Designing a nanobody against a DUF4783 protein

The target is a DUF4783 domain-containing protein from Bacteroidota, and the sequence here may be just one domain of it. Its binding site lies almost entirely on beta strands and mixes tyrosines with charged side chains. The structures and binding effects below, however plausible, are computed and have not been measured.

Target sequence: MKQILTLLVVFFAYTAYSQNTEALISGLKNGSAAAVAKHFEANIELTLGKNSSAYSKQQAEAVLRNYFTKNSVKGFELKHQGTSPEGSKYLVGTLQTANGNFNTYAYGKAANGMFLVRELRIEE

Starting nanobody: QVQLQESGGGLVQPGGSLRLSCAASGSISRILPMGWYRQAPGKQREPVAISTSSGRATYAEPVKGRFTISRDNAQNKVYLQMNSLKPEDTAVYYCWLVQYGRDGESWGQGTQVTVSS

Computed backbone of the complex, before any changes:
């Protein structure tokens, strides 16, 4: 009984965790600003290298697209992620580009089966 | 490894105030989100107040307007000002942060806050 309940809780959390991050990670791996920006909240804090500002979702997509044009993406490696019971969520990883590997961090919440991103950072 | 040390907990009457402090020490890189969780007896640990890496604050609904988070990135500290405290705020409060890298999430040992007559 206890062992079965523990396995069910772990399995459910793992499954939900994977679904909430898979699409965002794929967008990052492919350098797709459109795929990544689908996850943005209406207003998002975006840090790309030394440039940091708050943007609307549409502005952030355009800024991110320009960044990916200048930093051709080769891949993305997830290092760490977490989700709280109330849906707060983050990921930490490394974006691999033609200009080097950059620390990457996204923070937000899980809502409607999606990781809604409030903050995205890509930096040295 | 990063160590988190909370302080400022204690016993207070309803309507009173407390200020929690948390200091991060050890192998510190860039601290990303930093903040506070709490766990009341018989309940799951829940986020209370989280400061993003840029300092934008997010609050749990029951504490909005009463609690204020702030952080000092130069000293690697985060604070929680708790005003208008209620018995339902009674819990162990845990400091929490995330950094870049493989072992990015860290938790403090917790500090007890008790609100009672």
């Amino acid at each position: 009984m206890k062992q079965i309940l523990t396995l069910l809780v772990v399995f459910f959390a793992y499954t939900a965790y994977s679904q909430n991050t898979e699409a965002l990670i794929s967008g990052l791996k492919n350098g797709s600003a459109a795929a990544v920006a689908k996850h943005f909240e209406a207003n998002i804090e975006l840090t790309l290298g030394k440039n940091s500002s708050a943007y609307s979702k549409q502005q952030a997509e355009a800024v991110l697209r320009n960044y990916f044009t200048k930093n051709s993406v080769k891949g993305f490696e997830l290092k760490h992620q977490g989700t709280s019971p109330e849906g707060s969520k983050y990921l930490v990883g490394t974006l691999q580009t033609a200009n080097g590997n950059f620390n990457t961090y996204a923070y937000g919440k899980a809502a409607n089966g999606m990781f809604l991103v409030r903050e995205l950072r890509i930096e040295e | 490894q990063v160590q988190l040390q909370e302080s400022g907990g204690g016993l207070v009457q309803p309507g009173g105030s407390l200020r929690l402090s948390c200091a991060a020490s050890g192998s510190i890189s860039r601290i990303l989100p930093m903040g506070w969780y709490r766990q009341a007896p018989g309940k799951q640990r829940e986020p209370v107040a989280i400061s993003t890496s840029s300092g934008r604050a997010t609050y749990a609904e029951p504490v909005k307007g009463r609690f204020t988070i702030s952080r000092d990135n130069a000293q690697n500290k985060v604070y929680l000002q708790m005003n208008s405290l209620k018995p339902e705020d009674t819990a162990v409060y845990y400091c929490w942060l995330v950094q870049y890298g493989r072992d990015g999430e860290s938790w403090g040992q917790g500090t007890q806050v008790t609100v009672s007559s």

Numbering runs sequentially along each chain, with no antibody scheme. Every mutation is in the binder, and each mutant is compared with the parent sequence, meaning the best design so far.

What's the verdict on Thr58 to Asn in CDR2 with Gly104 to Ile in CDR3? Prediction: favourable, as binding improves. Thr58 only grazes target Arg118, whereas Asn58 hydrogen-bonds to target Tyr107. Gly104 hardly reaches target His80, while Ile104 supplies a hydrophobic side chain that rests against target Lys79, His80 and Val92. Either gain could be responsible, and both mutations enter the parent sequence.

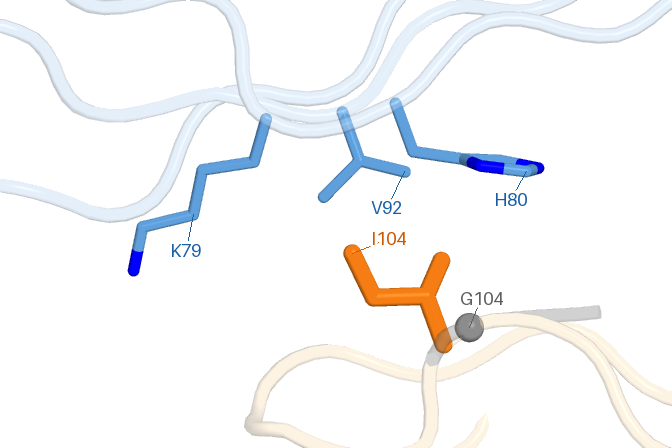
Gly104 to Ile beside target Lys79, His80 and Val92, with the old side chain gray, the new one orange and target residues blue. Dashes in these pictures mark polar contacts in a single prediction; some don't hold up in repeat predictions, and the text doesn't count them.

Is the Arg30 to Lys mutant, in CDR1, better, worse or the same at binding the target? Prediction: about the same. Lysine gains contact with target Glu123 but, like arginine, holds a positive charge near target Arg121. The swap probably leaves the electrostatics much as they were, and Arg30 stays.

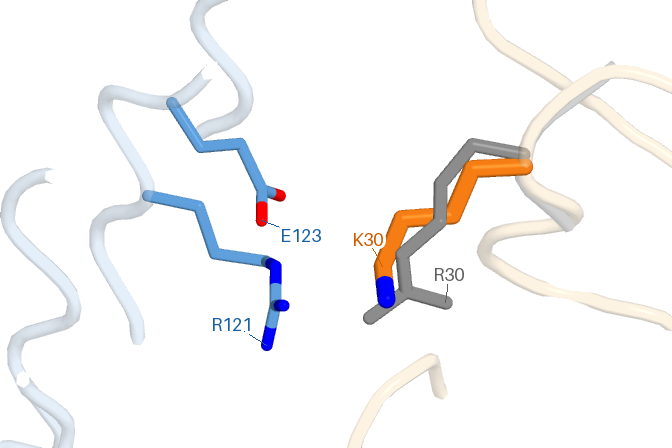
Arg30 to Lys near target Arg121 and Glu123.

Does Leu32 to Trp in CDR1, with Ser54 to Asn in CDR2, leave binding unchanged? Prediction: no, binding drops sharply. In the parent sequence, Leu32 lies against target Tyr105 and Ser54 hydrogen-bonds to target Glu45. The mutant cannot be placed reliably on the target. Tryptophan may be too bulky, but this pair cannot establish that.

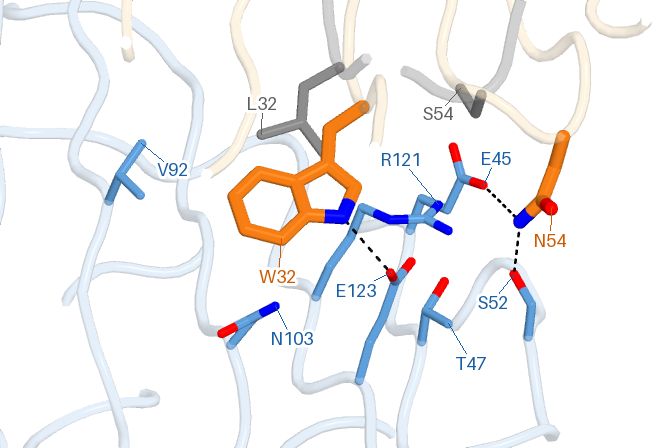
Leu32 to Trp and Ser54 to Asn, with target Glu45, Thr47, Val92, Asn103, Arg121 and Glu123.

Would combining Leu32 to Arg, Ser53 to Gly in CDR2 and Tyr100 to Val in CDR3 make binding weaker or stronger? Prediction: much weaker, most likely. No dependable binding arrangement emerges. Position 32 turns from hydrophobic to charged, and glycine lacks the hydroxyl of Ser53, which hydrogen-bonds to target Glu119 and Arg121. Valine also removes a ring that covers target Val92, Asn103 and Tyr105 and a hydroxyl that bonds to target Glu123. Any of these could matter.

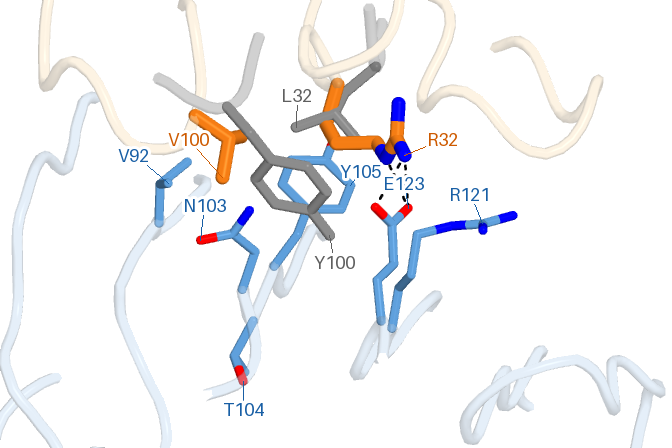
Tyr100 to Val and Leu32 to Arg, with target Val92, Asn103, Tyr105 and Glu123.

What's the verdict on Tyr100 to Phe with Ile104 to Gly? Prediction: unfavourable, with far weaker binding. Phenylalanine keeps the ring contacts but cannot hydrogen-bond to target Glu123. Glycine gives up the packing against target Lys79 and Val92 and only brushes His80. The two losses cannot be weighed separately.

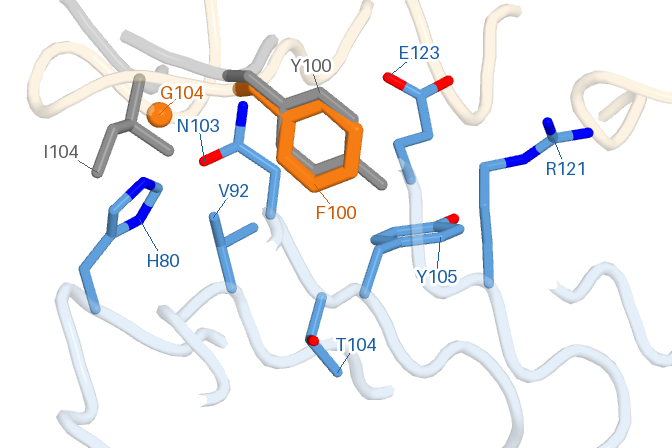
Tyr100 to Phe and Ile104 to Gly, with target His80, Val92, Tyr105 and Glu123.

Is Tyr100 to Gly on its own better, worse or the same? Prediction: far worse. With both ring and hydroxyl gone, the model finds no convincing way to seat the binder. This single mutation isolates Tyr100 and suggests that it anchors the interface.

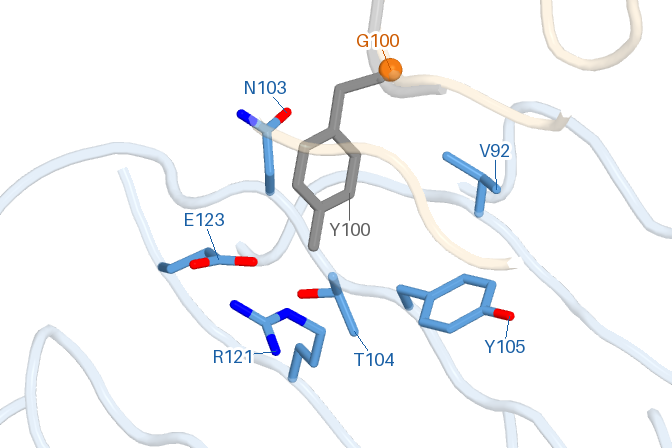
Tyr100 to Gly, overlaid on the parent sequence's pose, with target Val92, Asn103, Tyr105 and Glu123.

Does Tyr100 to His with Ile104 to Val leave binding unchanged? Prediction: no, it falls steeply. The smaller histidine ring touches target Asn103 and Thr104 but loses Val92, Tyr105 and the bond to Glu123. Valine keeps target His80 and Val92 but misses Lys79. Both replacements look conservative, yet both seem to fall short in reach.

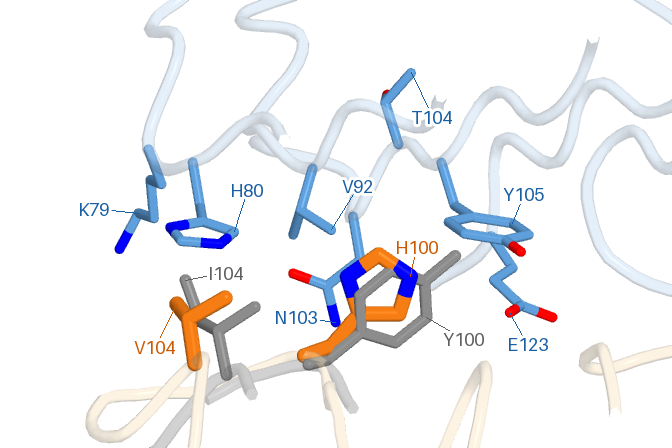
Tyr100 to His and Ile104 to Val, with target Lys79, His80, Val92, Asn103, Thr104 and Glu123.

Would Ser54 to Asn with Tyr100 to His bind more weakly or more strongly? Prediction: more weakly, most likely. Asn54 keeps the hydrogen bond to target Glu45 and adds bonds to Glu119 and Arg121, while binder Ile50 and Trp96 pick up target Pro85 and Ser84, respectively. These gains apparently cannot offset His100, which again reaches only target Asn103 and Thr104. Since Asn54 fits here, Trp32 becomes the likelier cause of their earlier joint setback.

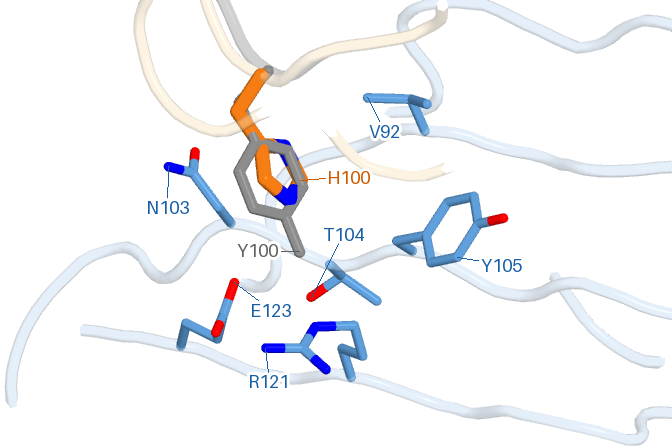
Tyr100 to His among target Val92, Asn103, Thr104, Tyr105 and Glu123.

What's the verdict on Pro33 to Leu in CDR1? Prediction: favourable, and binding improves greatly. Proline touches only target Tyr105, while leucine extends to Tyr90 and Tyr107 as well. A longer hydrophobic side chain probably fills the space among these aromatic rings better. Binder Ile50 also gains target Ser84 and Pro85. The mutant comes out ahead even though binder Glu105 loses its hydrogen bond to target Tyr90 and binder Glu61 nears the like-charged target Glu86. Leu33 joins the parent sequence.

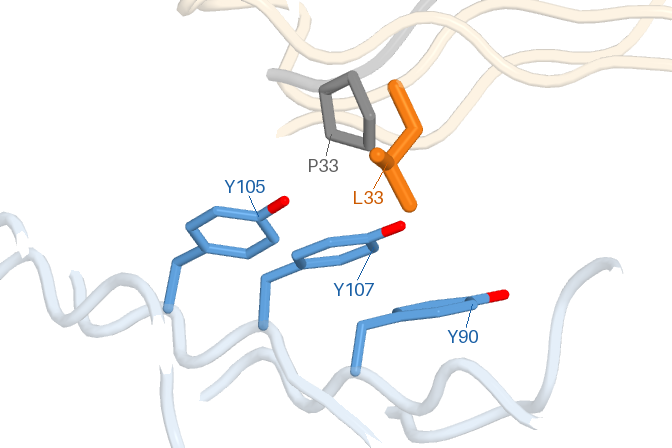
Pro33 to Leu beside target Tyr90, Tyr105 and Tyr107.

Is the Ser53 to Arg mutant better, worse or the same? Prediction: about the same. In the current parent sequence, Ser53 makes only glancing contact with target Arg121. Arginine lies against it, but brings like charges together. Meanwhile binder Arg30 leaves Arg121 and bonds to the backbone of target Glu124, and binder Ser54 bonds to target Glu119. Gains and costs may cancel, and Ser53 stays.

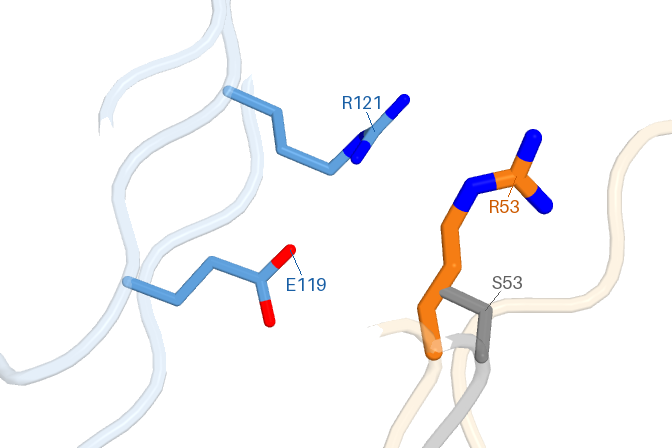
Ser53 to Arg near target Glu119 and Arg121.

Do Leu32 to Val, Arg56 to Tyr in CDR2 and Tyr100 to Arg together leave binding unchanged? Prediction: no, it goes far down. Leu32 normally contacts target Tyr105, and Arg56 lies along the like-charged target Arg118. The mutant's position is too uncertain to read new contacts from. Losing Tyr100 could be explanation enough, so we learn little about the other two positions.

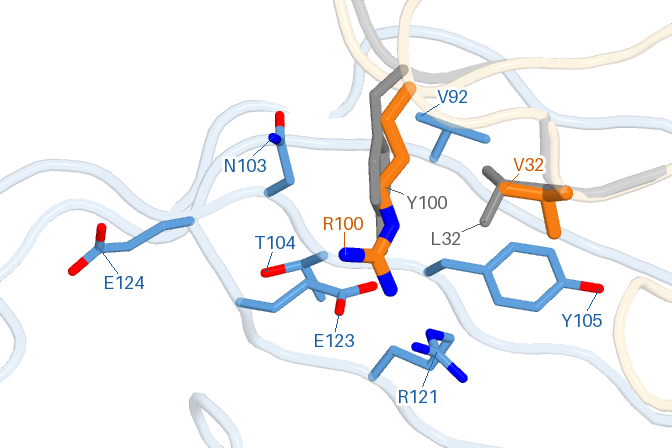
Tyr100 to Arg and Leu32 to Val, overlaid on the parent sequence's pose, with target Val92, Tyr105, Arg121 and Glu123.

Would Leu32 to Trp, Asn58 to Met and Val98 to Ile in CDR3 weaken or strengthen binding? Prediction: weaken it greatly, most likely. No trustworthy complex forms in the model. Methionine is poorly suited to replace the hydrogen bond from Asn58 to target Tyr107. The larger residues at 32 and 98 may crowd target Tyr105 and Tyr90, which the originals already touch. Trp32 is again a suspect, though never tested alone.

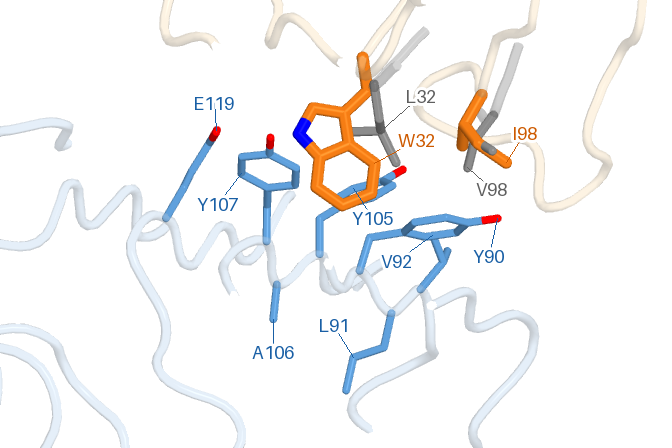
Leu32 to Trp and Val98 to Ile, with target Tyr90, Val92, Tyr105 and Tyr107.

What's the verdict on Arg30 to Gln, Ser54 to Tyr and Arg102 to Leu in CDR3? Prediction: favourable, with stronger binding. Gln30 trades a salt bridge to target Glu123 for a hydrogen bond and removes the positive charge near target Arg121. Ser54 only skims target Glu45 and Glu119, whereas Tyr54 lies against both and against Arg121. It also hydrogen-bonds to target Thr47 and, through its backbone, to Glu119. Position 102 makes no lasting contact either way.

Elsewhere, binder Tyr37 bonds to the backbone of target Thr83 and binder Thr52 to target Glu119, while Leu33 loses target Tyr107. Tyr54 shows the broadest change in contacts, but its share of the gain is not isolated. All three mutations enter the parent sequence.

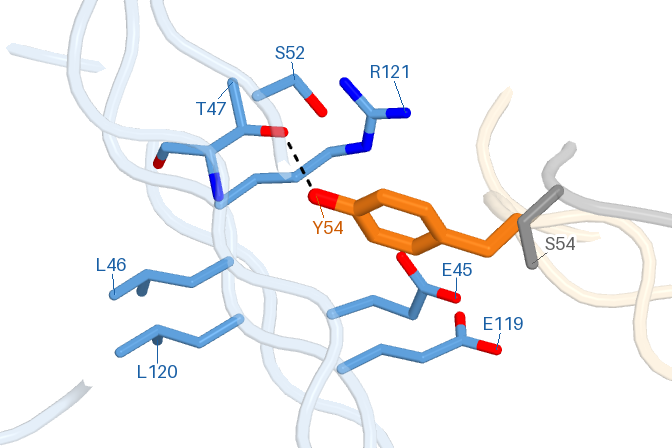
Ser54 to Tyr among target Glu45, Thr47, Glu119 and Arg121.

Is Tyr54 to Arg, with Trp96 to Leu in CDR3, better, worse or the same? Prediction: far worse. Arg54 forms a salt bridge with target Glu45 and a hydrogen bond to target Ser52, but loses Thr47 and Glu119 and brings positive charge near Arg121. Leu96 scarcely reaches target Tyr90, which tryptophan rests against. Neighbouring binder Thr52 and Ser53 lose hydrogen bonds too. The new salt bridge seems a poor exchange for two aromatic side chains.

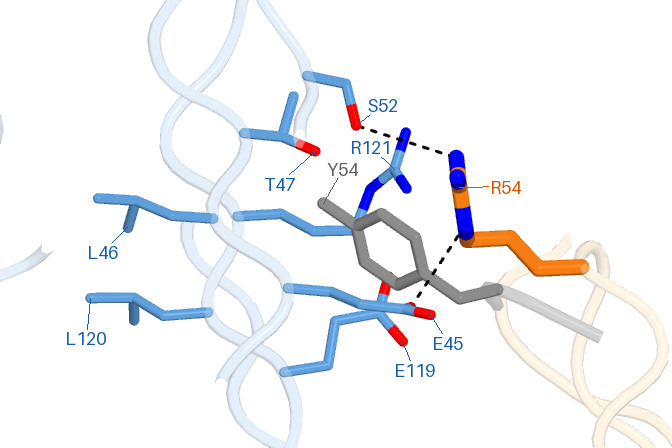
Tyr54 to Arg among target Glu45, Thr47, Ser52, Glu119 and Arg121.

Does Tyr54 to Ser with Asn58 to Lys leave binding unchanged? Prediction: no, it goes down. Serine again makes only faint contact with target Glu45 and Glu119. Asn58 by now hydrogen-bonds to target Ser88, Tyr107 and the backbone of Pro85, and lysine exchanges these for contact with target Glu86. Binder Lys64 gains a salt bridge to that glutamate, but this apparently does not cover the losses.

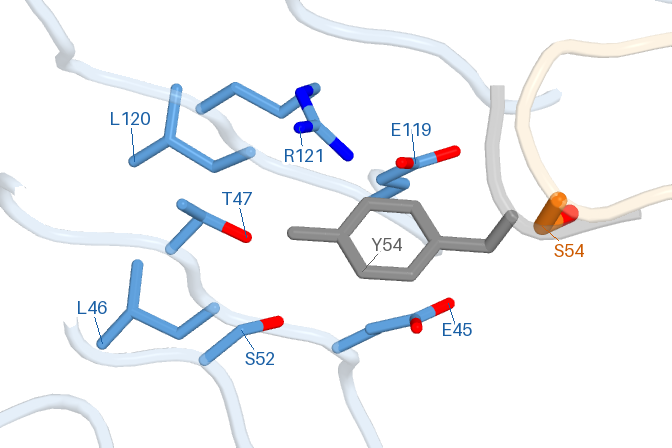
Tyr54 to Ser among target Glu45, Thr47, Glu119 and Arg121.

Would the Tyr100 to Lys mutant bind more weakly or more strongly? Prediction: much more weakly, most likely. Lysine could in principle pair with target Glu123, yet the binder finds no well-defined position. A flexible charged chain probably cannot replace a flat ring spread over target Val92, Asn103, Thr104 and Tyr105.

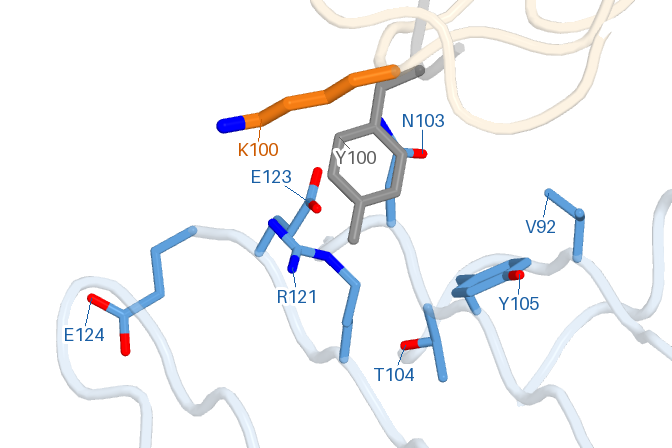
Tyr100 to Lys among target Val92, Asn103, Thr104, Tyr105 and Glu123.

What's the verdict on Leu32 to Phe, Leu33 to Val and Arg56 to Met? Prediction: unfavourable, with far weaker binding. In the parent sequence, the leucines together cover target Tyr90, Val92 and Tyr105, and Arg56 now forms salt bridges with target Glu45 and Glu119. The mutant reshapes that hydrophobic pair and removes the charge. Its placement is unreliable, so the blame cannot be divided.

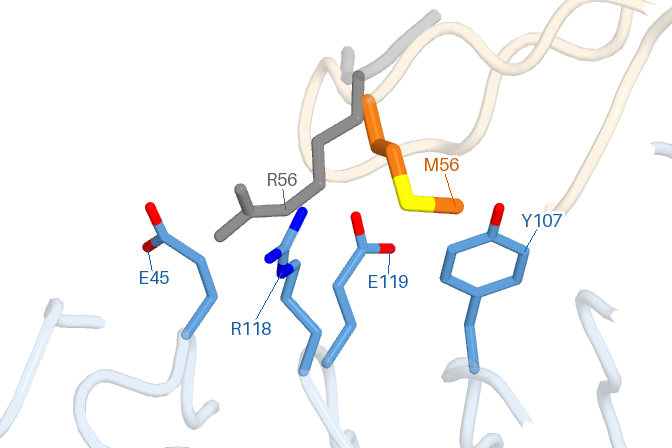
Arg56 to Met, overlaid on the parent sequence's pose, with target Glu45, Tyr107, Arg118 and Glu119.

The best design overall carries Arg30 to Gln, Pro33 to Leu, Ser54 to Tyr, Thr58 to Asn, Arg102 to Leu and Gly104 to Ile. It is predicted to bind far better than the start, with a confidently modelled interface.

Final nanobody: QVQLQESGGGLVQPGGSLRLSCAASGSISQILLMGWYRQAPGKQREPVAISTSYGRANYAEPVKGRFTISRDNAQNKVYLQMNSLKPEDTAVYYCWLVQYGLDIESWGQGTQVTVSS

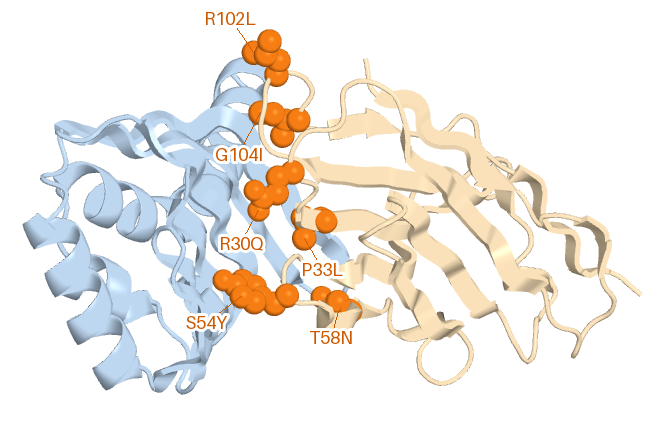
The whole final complex, with the target pale blue, the binder pale orange and side chains that differ from the start as orange spheres.

What does this target want from a binder? The predictions most clearly favour Tyr100, with its ring over target Val92 and Tyr105 and its hydroxyl at Glu123, and Leu33, a hydrophobic side chain reaching target Tyr90 and Tyr105. Both are supported by single mutations.

Less directly, the predictions favour a medium-sized hydrophobic Leu32, an aromatic Trp96 against target Tyr90, and Ile104 spanning target Lys79, His80 and Val92. In CDR2 they favour Tyr54, which combines packing with hydrogen bonds around target Glu45, Thr47 and Glu119, along with Arg56 for the same glutamates and Asn58 for hydrogen bonds to target Pro85, Ser88 and Tyr107. A neutral polar Gln30 appears to suit the spot between target Arg121 and Glu123.

Avoid replacing Tyr100, and be wary of changing Leu32, since every mutant that does either is predicted to bind worse. Adding positive charge near target Arg121 brings no predicted gain, and neither does giving up close packing for a possible salt bridge.